Interviewer: The target is a GP-PDE domain-containing protein from Spirochaetaceae, possibly just one domain of it.

Target sequence: MELFAHRGASAYAPENTLPAFRKALELGARGIELDVQLTSDGVPVVFHDFFLDKKTNSSGLVRKLSWKEISALDAGSWFSNEYKGTRIPTLEEVLEIVPRDVCLNIEIKALSLFKEPIARKVCDIMAADAERDYMISSFNHQSLKEVQELDNNVRIGILTSSHMLNVVDYVESSGLKPYSLNPEASYLTNEYVADAHRKGWKVLSYVVNSPEMAEIVAQTGIDGIFSDYPDLEIPASV

Starting minibinder: SEFFDDFGQGPIPKEELIEKLKAALALLEKKDANEANGLPPFSPEDAAKLAQLFQSGFIKEIFEQSGNAASLREFIEEVE

Structure prediction before any mutation:
Amino acid sequence: MELFAHRGASAYAPENTLPAFRKALELGARGIELDVQLTSDGVPVVFHDFFLDKKTNSSGLVRKLSWKEISALDAGSWFSNEYKGTRIPTLEEVLEIVPRDVCLNIEIKALSLFKEPIARKVCDIMAADAERDYMISSFNHQSLKEVQELDNNVRIGILTSSHMLNVVDYVESSGLKPYSLNPEASYLTNEYVADAHRKGWKVLSYVVNSPEMAEIVAQTGIDGIFSDYPDLEIPASV
Amino acid sequence: SEFFDDFGQGPIPKEELIEKLKAALALLEKKDANEANGLPPFSPEDAAKLAQLFQSGFIKEIFEQSGNAASLREFIEEVE
Repeated sequence: MELFAHRGASAYAPENTLPAFRKALELGARGIELDVQLTSDGVPVVFHDFFLDKKTNSSGLVRKLSWKEISALDAGSWFSNEYKGTRIPTLEEVLEIVPRDVCLNIEIKALSLFKEPIARKVCDIMAADAERDYMISSFNHQSLKEVQELDNNVRIGILTSSHMLNVVDYVESSGLKPYSLNPEASYLTNEYVADAHRKGWKVLSYVVNSPEMAEIVAQTGIDGIFSDYPDLEIPASV
Repeated sequence: SEFFDDFGQGPIPKEELIEKLKAALALLEKKDANEANGLPPFSPEDAAKLAQLFQSGFIKEIFEQSGNAASLREFIEEVE
């Protein structure tokens, strides 16, 4: 069972920042998940919320600010004073510090409401970083269709936050050819995993933050988890 | 093209989404006024309206992330 550091070592450092990614690597992470959005001038930045309000010293929408404006923000003080002055990184800045053989799970944060070119921006950056071990995931399945159209060799992960009664039918009718299904752990079942595996799809589940939950989900035969704790003790037998 | 992905709950017509966001904004403004007057943030009726709006995972996420009426109003203006 693989482990992806969810937004980096987000239990130990402010999520989606270079300190969180460095801490994940120090703790031996072989996979890192992060969230990407666009600034007003089209720069892919690493940040989860659409709003700046809770995790920076600013307010309002990420998409309304330029990279210059975003780059000046404090994205660390919300976590603790130790991280005061921590910046929101660009996707390219993360690529500079993460080894190419550590798997990057890049979540596209996109609202179809705004019709942004985020799939193209991300795909262009990743294509220029040859030999990188990565995949692209999203709750916006239209963004995943765009990724697939741009480069059908890119591994994609279909994120869901609801109990999917007929997930196989949905995926097959969508035209998506996923590497993985990425369900919320609270909806995970043995049947779900078995159905996905029969189609050759991996199952990567989020968020698993306790050894007890890791044991429970491991019994389903899932292929990986996302955790805020890169050092989480996981069952070795799976 | 006038439908929006609601985080796995299926697409919502844009006009319906805007109506729900404006209803959420009105409740947030009402909460601020109630707290300024030393009242509970929501009446039972308003709490029920918010719970109904939160059946949309997208509405719930946007409401929770915005943190205040000004930020939520800015979001609605961007959608319009």

Designer: Every structure and binding outcome here comes from computation rather than experiment.

Interviewer: I'm curious whether F7W/E61R leaves the target bound more firmly than the starting design does.

Designer: No, about as firmly, by prediction, so the starting design stays. The binder's loop residue Phe7 rests against target Phe139 and makes a backbone hydrogen bond to target Ser161, whereas tryptophan only grazes Ser161 and Ser162. In binder helix 3, Arg61 gives up the salt bridge from Glu61 to target Lys109. Neither original contact seems essential.

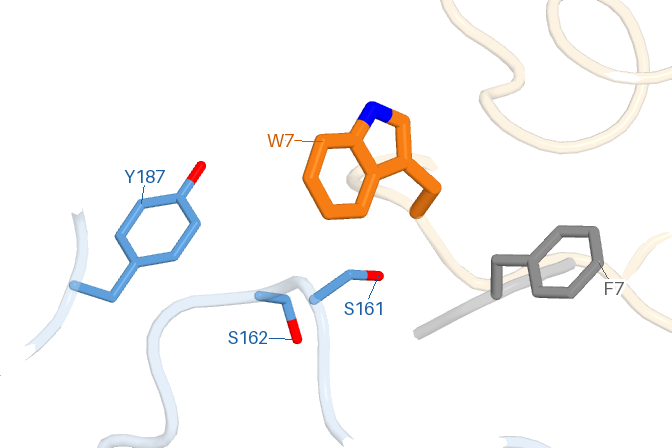
F7W near target Ser161, Ser162 and Tyr187, with the old binder laid onto the new pose, the old side chain gray, the new one orange and target residues blue. Here and below, any dashes link polar atoms that lie close in one sampled model; some don't hold up in repeat predictions, and the text doesn't count them.

Interviewer: If Q65H/N68K were made, would binding suffer?

Designer: Yes, predicted binding suffers badly. Gln65, in binder helix 3, lies against target Asp49 and Phe51 and hydrogen-bonds to the backbone of Phe50. The binder's loop residue Asn68 hydrogen-bonds to target Asp53. With both replaced, the binder has no reliable placement, so I can't describe new contacts or divide the blame.

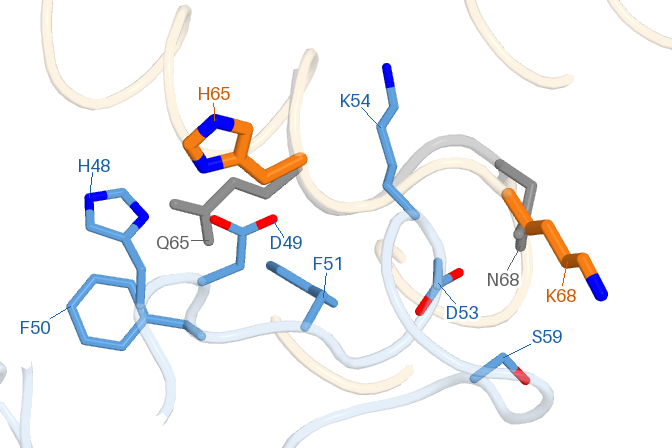
Q65H/N68K with target Asp49, Phe50, Phe51 and Asp53.

Interviewer: Does the F4L/S66A variant bind more tightly than the starting design?

Designer: Yes, it is predicted to bind more tightly, and it becomes the best design so far. In the binder's loops, Leu4 loses the hold Phe4 has on target Ser112 and Leu113, while Ala66 touches target Phe51 as serine does. A methyl group may suit that ring better than a hydroxyl, though neither edit is tested alone. Binder Gly67 takes over from Asn68 in hydrogen-bonding to target Asp53, using its backbone, and binder Asp6 and Glu74 pick up target Leu111 and Leu61, respectively.

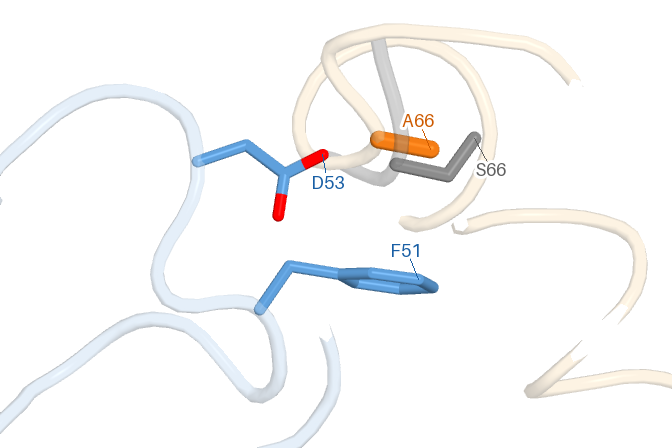
S66A beside target Phe51 and Asp53.

Interviewer: So if I introduce K14I/Q65S, does binding go down?

Designer: Yes, it drops sharply in the prediction. Position 14, in binder helix 1, has no stable contact either way. Ser65 still touches target Asp49 but loses Phe51 and the hydrogen bond to the Phe50 backbone. Serine is probably too short to do glutamine's job.

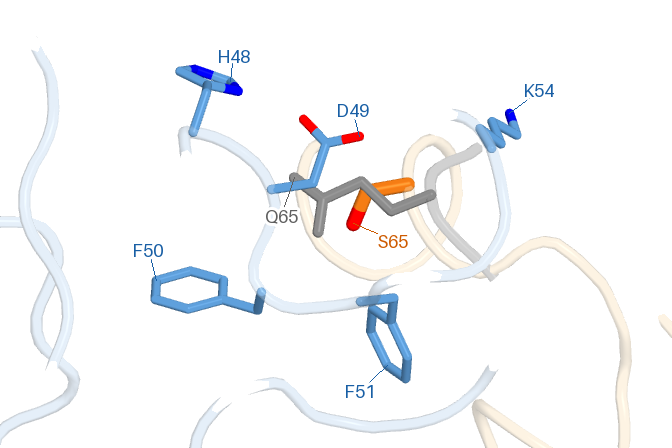
Q65S with target Asp49, Phe50 and Phe51.

Interviewer: Does F3I/G67Y sacrifice binding strength?

Designer: Yes, predicted strength falls. The binder's loop residue 3 touches target Leu113 as either phenylalanine or isoleucine. Tyr67 reaches target Lys54, but the backbone hydrogen bond from Gly67 to target Asp53 disappears. Glycine allows backbone shapes that other residues resist, so I suspect this loop depends on it.

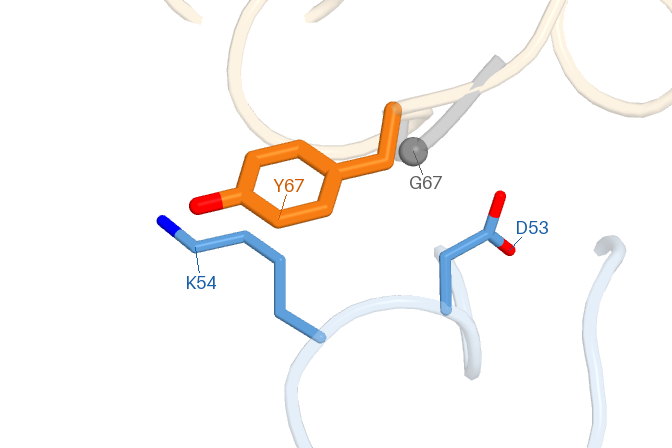
G67Y near target Asp53 and Lys54.

Interviewer: Would F3L/E74Q leave the target bound more firmly than the best design so far does?

Designer: No, the computed binding is about as firm, so neither edit is kept. Binder Leu3 leaves target Leu113 and only brushes Phe50, Leu111 and Phe139. In binder helix 4, Gln74 retains the contact with target Leu61, adds a hydrogen bond to its backbone and touches target Lys64. The charge at 74 appears dispensable.

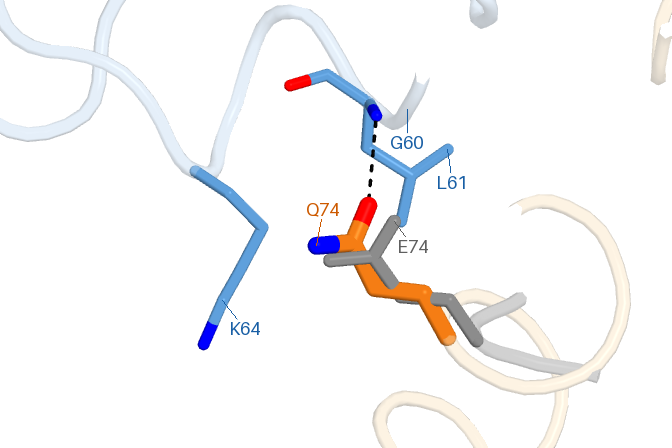
E74Q with target Gly60, Leu61 and Lys64.

Interviewer: Would binding suffer with F3L/E78K?

Designer: Yes, it is expected to suffer severely. Glu78, in binder helix 4, forms salt bridges with target Arg63 and Lys64 and nestles against Leu61 and Phe114. Lysine instead puts a positive charge beside target Lys64. Binder Leu3 makes no lasting contact, but F3L is tolerated in the previous variant, so the charge reversal is the likely cause.

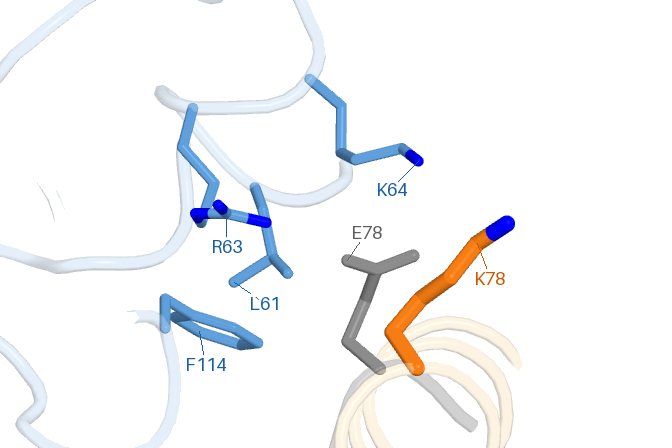
E78K among target Leu61, Arg63, Lys64 and Phe114.

Interviewer: Does the F3A/F75W variant bind more tightly than the best design so far?

Designer: No, far less tightly, according to the model. Phe75, in binder helix 4, fits among four hydrophobic target residues: Phe51, Leu61, Leu111 and Phe114. Tryptophan loses Phe114, and binder Glu78 slips off target Leu61, suggesting the larger ring crowds the site. Binder Ala3 also loses target Leu113, which may contribute.

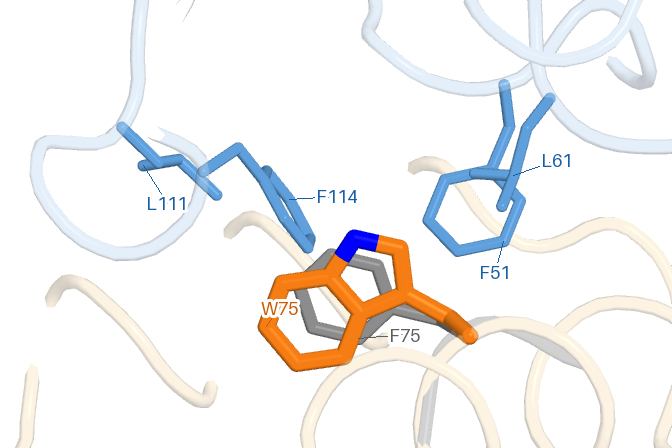
F75W among target Phe51, Leu61, Leu111 and Phe114.

Interviewer: If I introduce Q65R/A66M, does binding go down?

Designer: Yes, predicted binding drops steeply. The binder's Gln65 and Ala66 both sit against target Phe51, and with these longer side chains no trustworthy arrangement emerges. Crowding is plausible, but only a guess. Every variant replacing Gln65 has fared much worse, although each carries another edit.

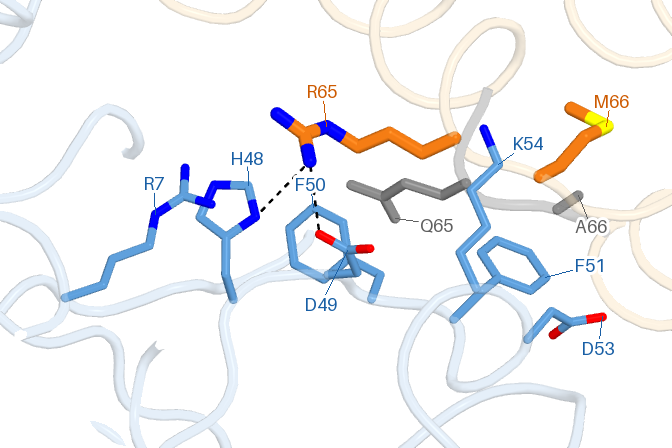
Q65R/A66M with target Asp49, Phe50, Phe51 and Asp53.

Interviewer: Does F3Q/F7K cost any binding strength?

Designer: No, predicted strength is roughly preserved, and the best design so far is unchanged. Binder Gln3 lets go of target Leu113, and binder Lys7 lets go of target Phe139 and Ser161. Losing both aromatic rings so cheaply suggests that this loop contributes little.

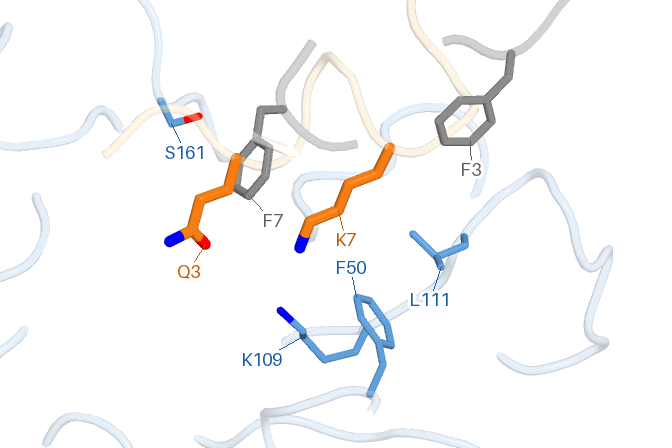
F3Q/F7K near target Phe50, Lys109, Leu111 and Ser161, with the old binder laid onto the new pose.

Interviewer: I'm curious whether F3D/I62S holds the target more firmly than the best design so far.

Designer: No, much less firmly in the prediction. Ile62, in binder helix 3, presses against target Phe51, which the small, polar serine scarcely reaches. Binder Asp3 loses target Leu113, but so does Gln3 without evident harm. I therefore suspect the missing hydrophobic bulk at 62, though the new charge at 3 could matter.

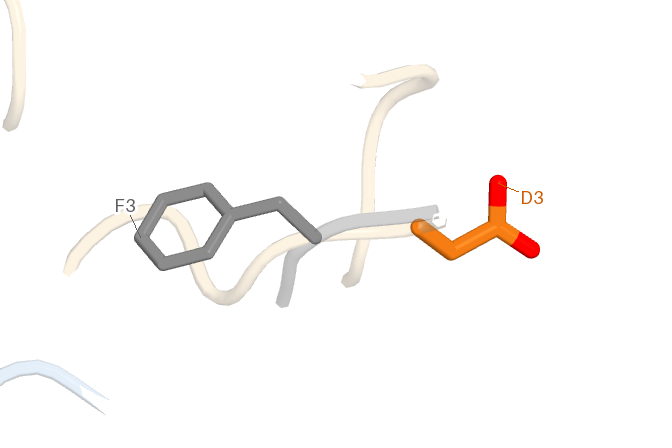
F3D, with the old binder laid onto the new pose and no target residue close enough to be drawn.

Interviewer: If E64K/E78I were made, would binding suffer?

Designer: Yes, modelled binding weakens. In binder helix 3, Glu64 makes a backbone hydrogen bond to target Lys54, which the substituted lysine hardly touches. Binder Ile78 keeps its packing against target Leu61, Lys64 and Phe114 but cannot form salt bridges. Packing alone seems a poor substitute for that charge, though either edit could be responsible.

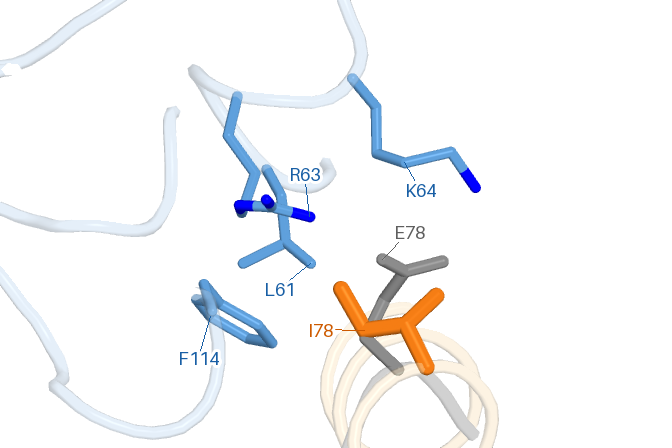
E78I among target Leu61, Arg63, Lys64 and Phe114.

Interviewer: Does the E61M/N68K variant bind more tightly than the best design so far?

Designer: Yes, predicted binding is tighter, so this becomes the best design so far, with F4L/S66A carried along. Going in, binder Glu61 sits near target Asp49, like charge against like. Methionine removes that presumed repulsion and lies against target Phe50. Binder Asn68 by now only skims target Asp53, whereas Lys68 makes a backbone hydrogen bond to it and touches target Ser59. Either edit may help. Since N68K is accommodated here, Q65H looks the likelier culprit in their earlier pairing.

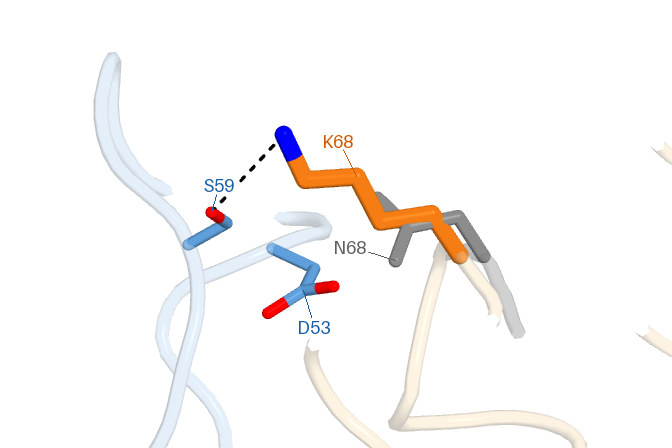
N68K beside target Asp53 and Ser59.

Interviewer: So if I add F7D/V79I, does binding go down?

Designer: No, it holds about steady in the model, and the edits are not adopted. Binder Asp7 loses the packing against target Ser161 but keeps a hydrogen bond to Ser162, which involves the binder's backbone and needs no ring. In binder helix 4, Ile79 touches target Leu113 and Phe114 just as valine does.

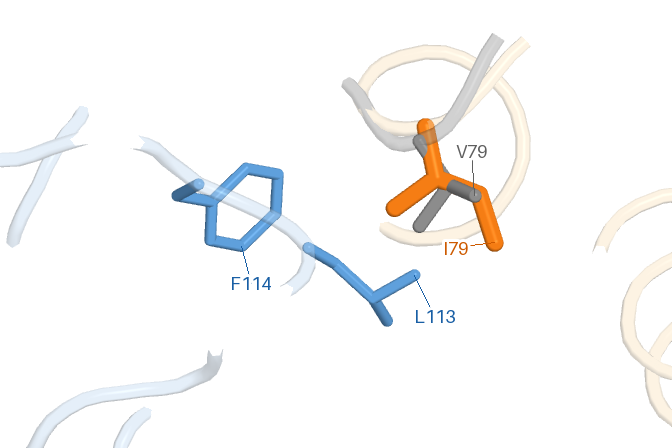
V79I against target Leu113 and Phe114.

Interviewer: Does E64D/V79I sacrifice binding strength?

Designer: No, computed strength is about the same, so the best design so far stands. Binder Asp64 preserves the backbone hydrogen bond to target Lys54, and Ile79 again meets target Leu113 and Phe114. Binder Asp5 and Phe7 gain contact with target Phe139 while binder Phe3 leaves target Leu113, to no clear net effect.

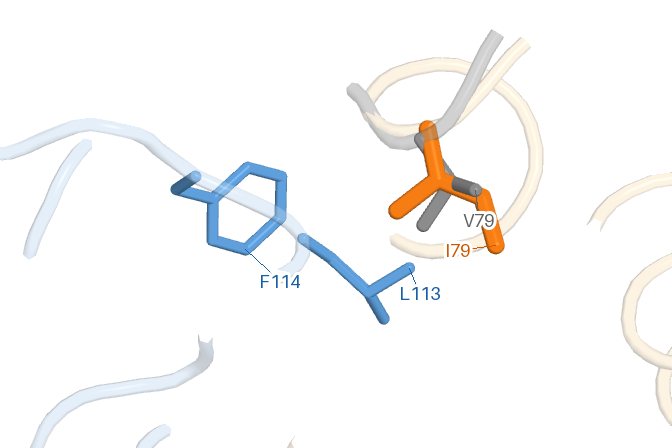
V79I with target Leu113 and Phe114.

Interviewer: Would F75Y/V79A leave the target bound more firmly than the best design so far does?

Designer: No, it is predicted to be bound far less firmly, and the contacts don't readily explain why. Binder Tyr75 keeps all four hydrophobic partners and adds target Leu113, while Ala79 still touches target Leu113 and Phe114. Binder Glu78 does lose target Leu61. Perhaps burying tyrosine's hydroxyl is costly, or alanine fills too little space.

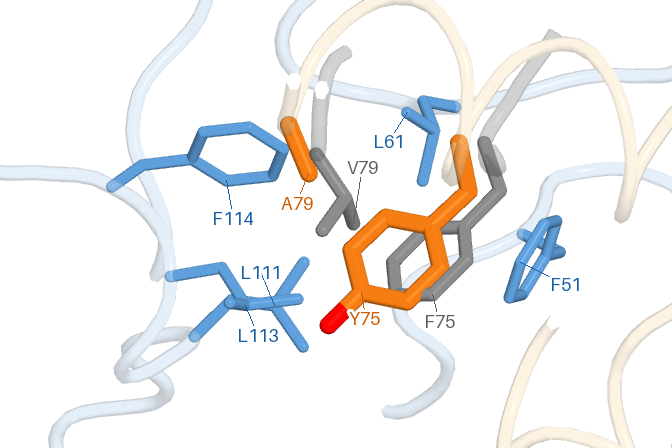
F75Y/V79A among target Phe51, Leu61, Leu111, Leu113 and Phe114.

Interviewer: Would binding suffer with L17E/F75L?

Designer: Yes, it is expected to weaken. Leu17, in binder helix 1, rests on target Leu113, and glutamate abandons that contact. Binder Leu75 keeps target Phe51, Leu61 and Phe114 but loses Leu111, and the binder shifts position. Both edits remove hydrophobic contact, so both may contribute.

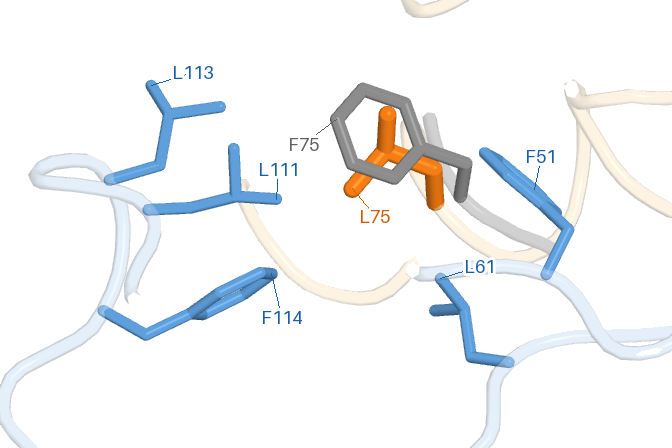
F75L among target Phe51, Leu61, Leu111, Leu113 and Phe114.

Interviewer: Does the E74L/E78R variant bind more tightly than the best design so far?

Designer: No, predicted binding is much weaker. Binder Leu74 loses the hydrogen bond that Glu74 makes to the backbone of target Leu61. Binder Arg78 still touches target Phe114, but trades its salt bridges for a positive charge next to target Arg63 and Lys64. That echoes E78K and points to repulsion. Binder Gly67 and Lys68 also lose their hydrogen bonds to target Asp53.

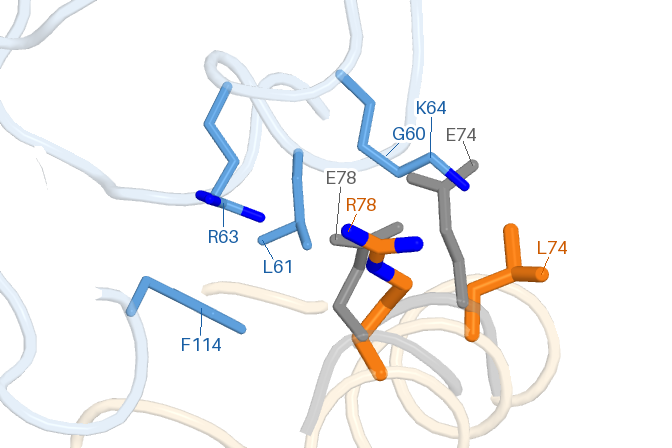
E74L/E78R with target Gly60, Leu61, Arg63, Lys64 and Phe114.

Interviewer: Which design comes out best overall?

Designer: The one carrying F4L/E61M/S66A/N68K. It is predicted to bind far better than the starting design, with a confidently modelled interface.

Final sequence: SEFLDDFGQGPIPKEELIEKLKAALALLEKKDANEANGLPPFSPEDAAKLAQLFQSGFIKMIFEQAGKAASLREFIEEVE

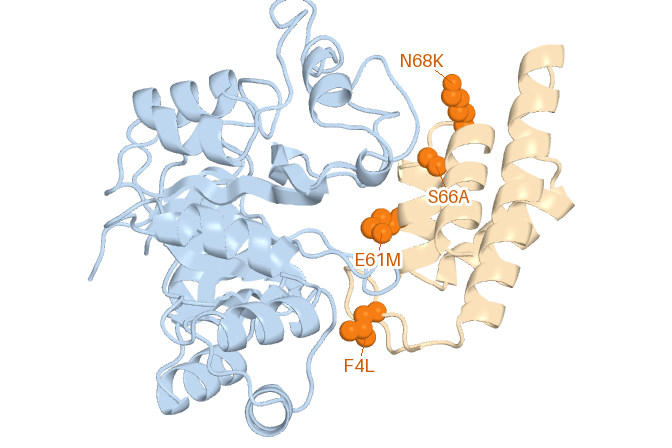
The whole final complex, with the target pale blue, the binder pale orange and side chains that differ from the start as orange spheres.

Interviewer: What does this target want from a binder?

Designer: Edits come in pairs, so single-position preferences are inferences, but the predictions favor close hydrophobic packing from helices 3 and 4. Around target Phe51, that means binder Ile62, a small Ala66 and Phe75, which also meets target Leu61, Leu111 and Phe114. Binder Met61 covers target Phe50, while Leu17 and a valine or isoleucine at 79 cover target Leu113.

They also favor particular polar partners: binder Gln65 for the backbone of target Phe50, and binder Glu78 for target Arg63 and Lys64. The binder's Gly67 and Lys68 offer backbone hydrogen bonds to target Asp53. Binder position 64 accepts either acidic residue, and 74 takes glutamate or glutamine. The aromatic rings at binder positions 3, 4 and 7 appear expendable.

The predictions argue against a positive charge at binder position 78, replacing Gln65 or Phe75, shrinking Ile62 to serine, and adding bulk at 66 or 67.